The target is a co-chaperone DjlA N-terminal domain-containing protein from Pseudomonadota.

Target sequence: MLNELNNFLSSIIAPAETESRKEHTLQVATAVLLIEVMRSDADEAVQEQAAIMEILKQRFCLTDAEVVQLTERGRRTASAANDFHQFTSLINRELKVSEKVRIIEYMWQVAYADGKISAHENHLMRKIADLLYISHGDYIAAKMRAKPAELK

Starting minibinder sequence: HPLSFRELLQRFLRRQRAEAEREGDREGVALAREYSRFADKGSEEELEEIAEAFVENFARSRRRRQ

The predicted pose of the binder on its target:
Amino acid sequence: MLNELNNFLSSIIAPAETESRKEHTLQVATAVLLIEVMRSDADEAVQEQAAIMEILKQRFCLTDAEVVQLTERGRRTASAANDFHQFTSLINRELKVSEKVRIIEYMWQVAYADGKISAHENHLMRKIADLLYISHGDYIAAKMRAKPAELK
Amino acid sequence: HPLSFRELLQRFLRRQRAEAEREGDREGVALAREYSRFADKGSEEELEEIAEAFVENFARSRRRRQ
């Protein structure tokens, strides 16, 4: 499990040759984080996972292989908390601050598209940003960059 | 009647942009422009956080130029 997880994440996070491939890698890492958060939240329903998966496929233009990998990760029931910490540790080890801020921005893009921005979701987003060592200023900037202009 | 916090924040951001332009600080100009957009689309509840984030990020940017 640990080696397979690290291999998958390393293949996703590995340096890209182009700017668009770098952004796609960050989008896939965002998708993995969101799936792991939903798996670790006892209140998440299967229908909510399916709705988030549809948003991820549409907004991040995932490949068929990526969709399969993410779907299978969403079905796992074991040790979700351990997987989550492994993900954040790998991200902190392999990504620059600017890339981590982009991940937070993508997370907010998905949250705004889903329309479920409750106090609980805000708390989870802040907690993830803290685990990634993202400053308050960078967190707010990422959130505001993701916010649609018509949502006042 | 008094200016709203949003208008005060926008005035502050315009001043910071003008100062950055005079100093040739392209990063500072870009930051001030971006935060003006944040102040436009932010809710009243978000404006204080936006102002705090600007101050933090702008100060960091200026230290890198020194």

All structures and binding outcomes described here are computational predictions, and none comes from an assay.

The first variant combines A53E and R60W in the binder's third helix and ranks far lower than the starting design. A53 lies against target G137 and I140, while R60 forms a salt bridge with target D138. Glutamate probably crowds a spot suited to a methyl group, and tryptophan cannot supply the positive charge. The variant has no reliable modelled pose, and either substitution could be responsible.

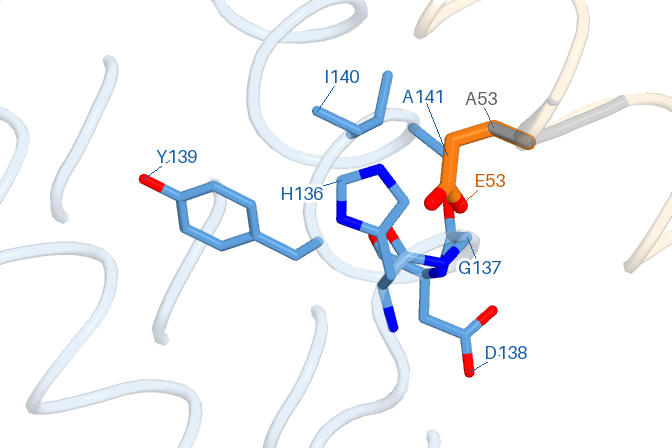
A53E overlaid on the earlier pose near target G137 and I140, with the old side chain gray, the new one orange and target residues blue. Only one of the repeated predictions is pictured each time, with dashes for its possible hydrogen bonds; the text counts only contacts that most of the models share.

K41D with N57M is also predicted to diminish binding greatly. In the binder's second helix, K41 rests on target M144 and hydrogen-bonds to the backbone of M144 and K147. Aspartate is shorter and cannot donate such bonds. Methionine replaces a compact polar residue against target G137, though without a dependable pose the two effects cannot be separated.

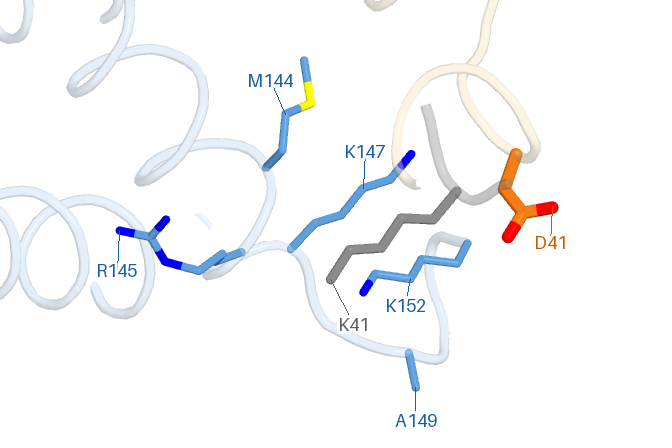
K41D beside target M144, K147 and K152.

Pairing F38L with E49Q is computed to be strongly unfavorable. The ring of binder F38 spans target A141, M144 and R145, a surface that leucine may cover less fully. E49 touches target I140, and glutamine keeps its length but removes its charge. No convincing complex emerges, and the starting sequence remains the working design.

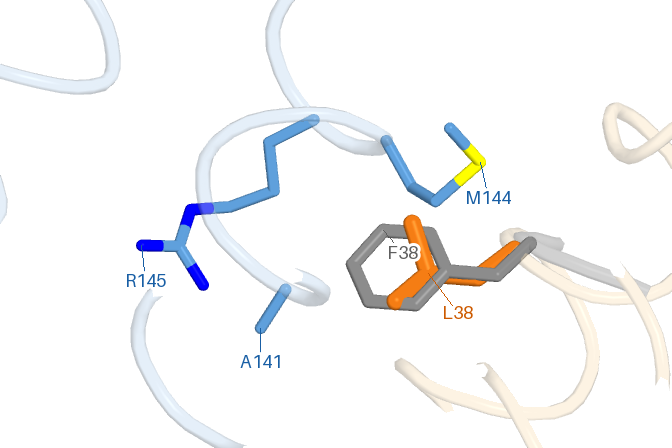
F38L beside target A141, M144 and R145.

A variant carrying Q10N, K41Y and E49D ranks higher. Y41 keeps the hydrogen bond to the backbone of target M144, gives up the one to K147, and packs against M144, K147 and K152. An aromatic ring plausibly suits this mix of methionine and long lysine side chains. D49 still touches target I140, and position 10 has no lasting contact in either form. Elsewhere, binder E46 gains packing on target M144, and R60 gains a hydrogen bond to target S135. Tyrosine is a likely contributor, but it is not isolated, and all three substitutions enter the working design.

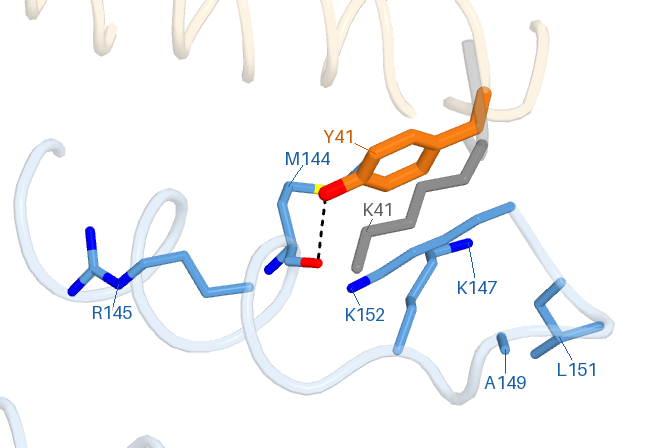
K41Y beside target M144, K147 and K152.

D49R, E52K and E56L together are far inferior by the score. These remove three negative charges from the third helix and add two positive ones, which may sit poorly near the target's basic residues. Leucine also lacks the polar group with which E56 hydrogen-bonds to the backbone of target G137. E52 only grazes target H136, and the variant's own placement is uncertain.

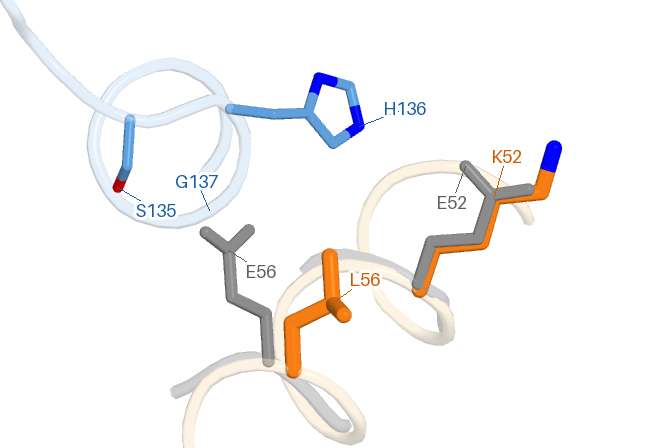
E56L and E52K overlaid on the earlier pose near target S135, H136 and G137.

The combination of Y35F and Y41K ranks much lower than the working design. The first substitution removes a hydroxyl from a ring that only brushes target G137 and A141. The second restores the original lysine, sacrificing the ring that contacts target M144, K147 and K152. That looks the greater loss, although no trustworthy pose is available to confirm it.

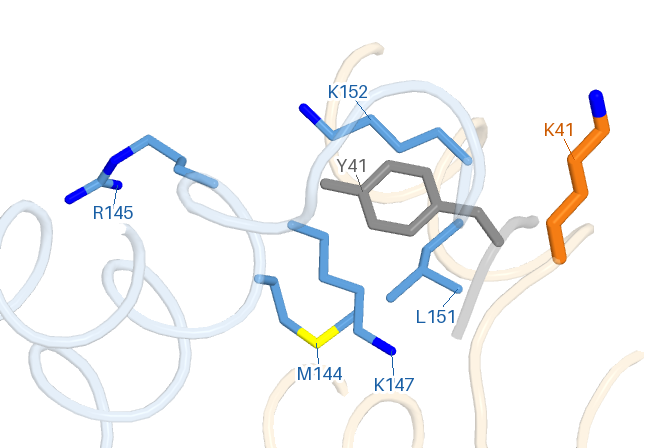
Y41K overlaid on the earlier pose near target M144, K147 and K152.

E46P, D49T and E56K are predicted to diminish binding sharply. Binder E46 packs against target M144 and pairs with K147; proline removes the charge and restricts the helix backbone. Threonine places a branched, neutral residue by target I140, and lysine reverses the charge by target G137. Again the third helix loses acidic groups, and again no clear binding mode is found.

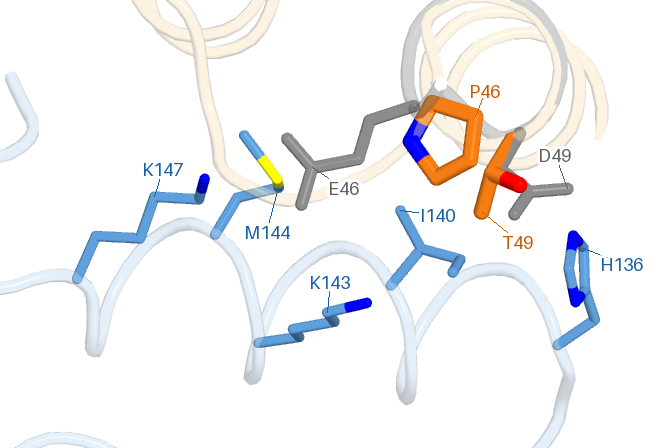
E46P and D49T overlaid on the earlier pose near target I140, M144 and K147.

A variant with G42E, I50A and N57Y is computed to be highly unfavorable, with no credible pose. Binder I50 contributes nonpolar packing on target M144, which alanine is probably too short to maintain. In the working design, N57 both touches target G137 and hydrogen-bonds to its backbone, a close approach that may not admit tyrosine. Replacing G42, at the fringe of M144, may also strain the binder's loop.

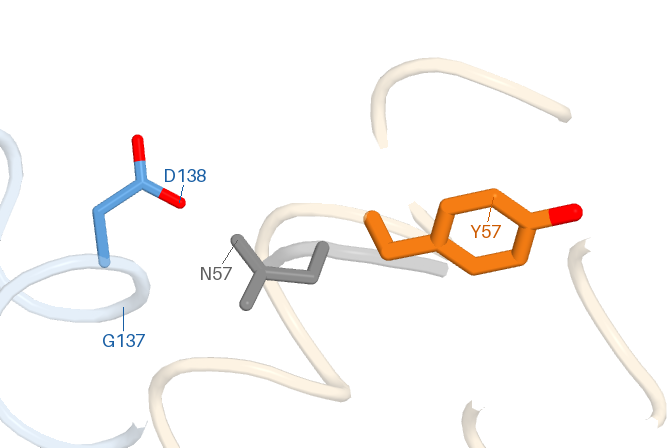
N57Y overlaid on the earlier pose near target G137 and D138.

Changing the second helix with E34D, Y35Q and F38Y gives a variant that ranks far lower. Aspartate shortens the side chain that forms a salt bridge with target R145, and glutamine removes the ring near target A141. Tyrosine keeps the ring at position 38 but adds a hydroxyl, which would be costly to bury without a partner. These remain possibilities, since the complex is poorly defined.

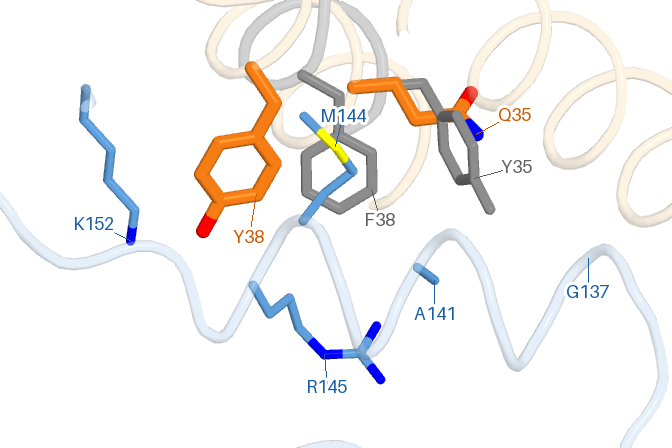
F38Y and Y35Q overlaid on the earlier pose near target A141, M144 and R145.

F38H with E56A is likewise much inferior by the score and yields no reliable pose. Histidine offers a smaller, more polar ring to target A141, M144 and R145, while alanine cannot reproduce the side-chain hydrogen bond to target G137. Either the packing or the polar contact could account for the drop.

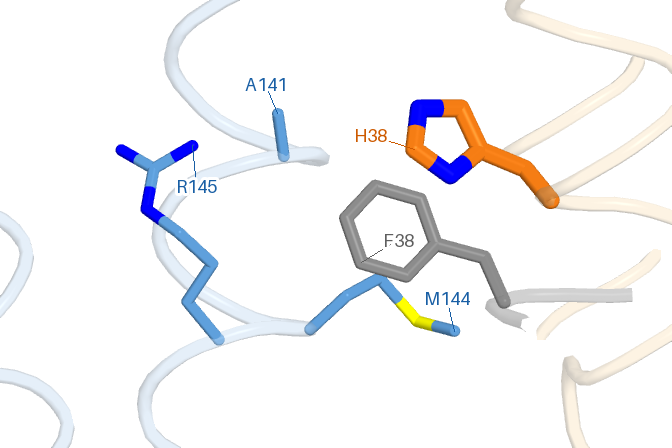
F38H beside target A141, M144 and R145.

Q16K with Y35F is predicted to boost binding. Where tyrosine made only glancing contact, F35 now packs against target A141, suggesting that a wholly nonpolar ring settles more readily on the alanine methyl group. Position 16, in the first helix, has no persistent target contact before or after, though an indirect contribution is possible. Both substitutions join the working design. The result also points to Y41K as the likelier liability in the earlier variant containing Y35F.

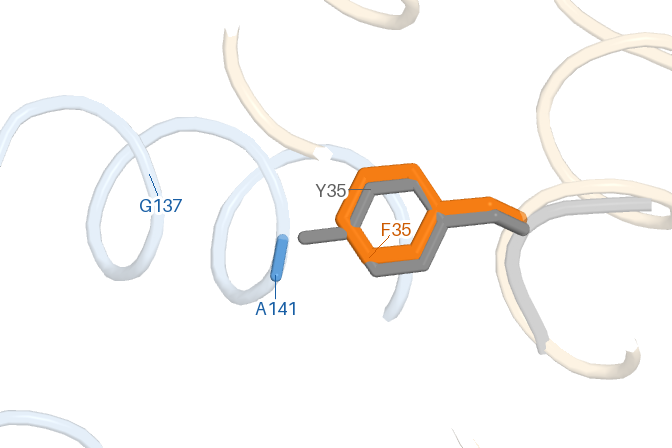
Y35F beside target G137 and A141.

L3P, Y41K and V55Q together rank far lower than this new working design, and their pose is unresolved. Neither L3 nor V55 makes sustained contact with the target, although replacing them could disturb the binder's fold. Y41K once more removes the ring from target M144, K147 and K152. Its presence in two large declines supports a preference for tyrosine here.

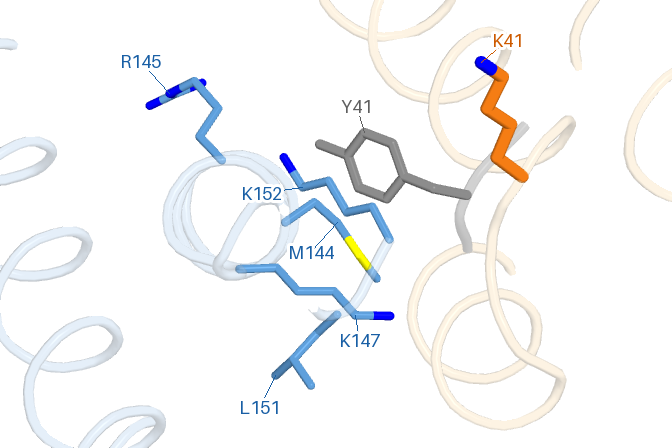
Y41K beside target M144, K147 and K152.

E34Q and E46F are computed to be very unfavorable as a pair. Each removes a salt bridge, from binder E34 to target R145 and from binder E46 to target K147. Glutamine preserves length and phenylalanine offers nonpolar surface for target M144, but neither is charged. The absence of a dependable pose is consistent with a need for at least one of these ion pairs.

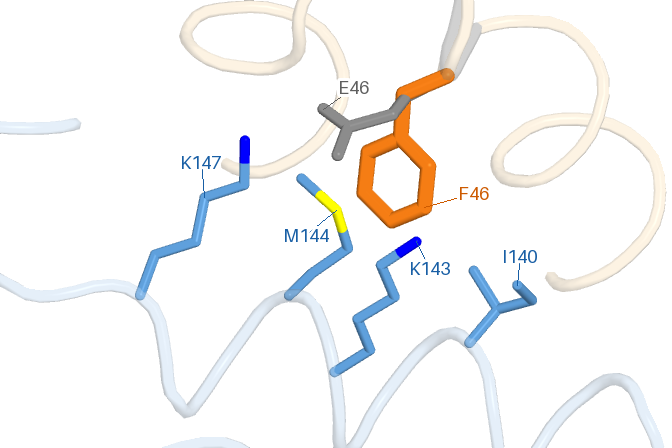
E46F overlaid on the earlier pose near target K143, M144 and K147.

The variant with F38K and A53G is far inferior by the score, with no well-defined complex. Lysine replaces the ring on target A141 and M144 with a flexible chain and brings positive charge near R145. Glycine removes the methyl group against target G137 and I140 and tends to destabilize helices. Both changes probably erode the nonpolar center of the interface.

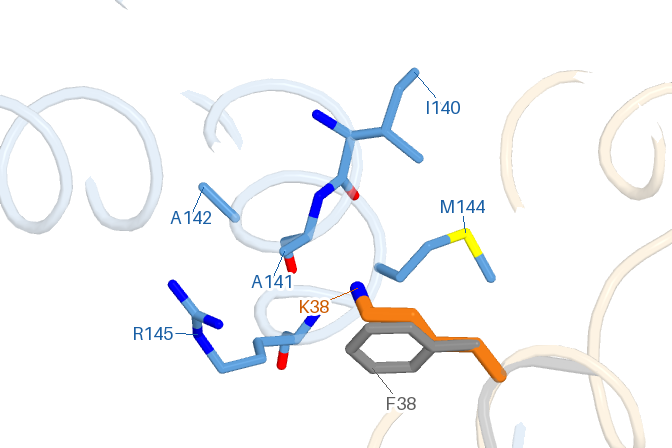
F38K overlaid on the earlier pose near target A141, M144 and R145.

F38T, E46Y and E52D are predicted to weaken binding substantially. Threonine is probably too small to span the target residues that F38 covers, and tyrosine forfeits the salt bridge to target K147. E52D shortens a side chain only marginally in contact with target H136. It seems the mildest change, but the uncertain pose leaves that open.

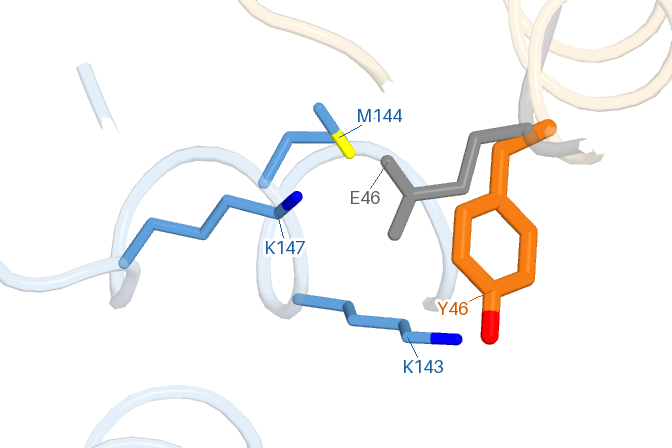
E46Y overlaid on the earlier pose near target K143, M144 and K147.

Y41D with E56D ranks much lower. Here the contacts can be compared directly: D56 retains the hydrogen bond to the backbone of target G137. D41 forms a backbone hydrogen bond with target K147, and both touches and forms a salt bridge with K152. However, it loses the packing on M144 and K147 and the hydrogen bond to M144. An ion pair with the target's terminal lysine apparently does not replace the ring's broader contact, though the shorter D56 may share the cost.

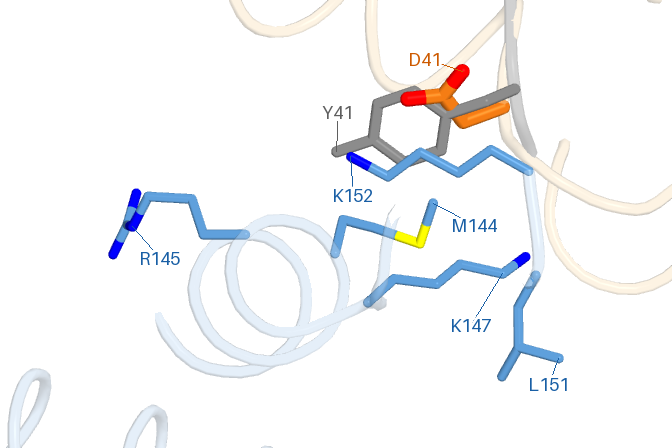
Y41D beside target M144, K147 and K152.

The best design overall carries Q10N, Q16K, Y35F, K41Y and E49D. It ranks far higher than the starting design, and its interface is predicted with confidence.

Final sequence: HPLSFRELLNRFLRRKRAEAEREGDREGVALAREFSRFADYGSEEELEDIAEAFVENFARSRRRRQ

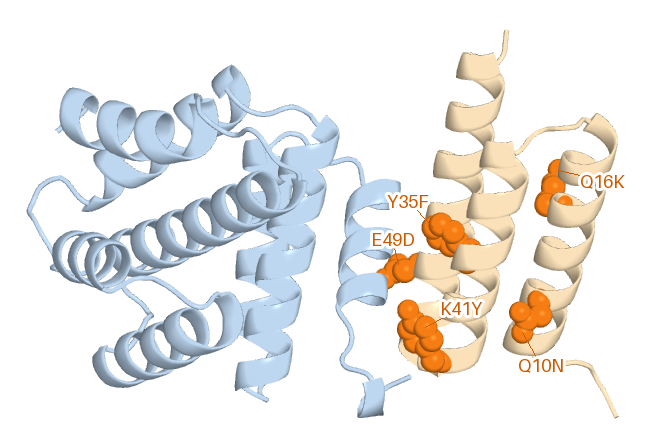
The whole final complex, with the target pale blue, the binder pale orange and side chains that differ from the start shown as orange spheres.

For this target, the predictions favor a binder whose second and third helices cover the surface running from target G137 through I140 and A141 to M144. The favored nonpolar side chains are phenylalanine at binder positions 35 and 38 and isoleucine at 50, with tyrosine at 41 extending the contact to target K147 and K152. Near target G137, the predictions favor a small A53 and the hydrogen-bonding residues E56 and N57, with D49 beside target I140.

Around this center, they favor complementary charges: binder E34 with target R145, E46 with K147, and R60 with D138. Changes to avoid include smaller or more polar residues at 38, lysine or aspartate at 41, bulky residues near target G137, and loss of the acidic partners for the target's basic side chains. Because every variant combines substitutions, these preferences for individual positions remain inferences.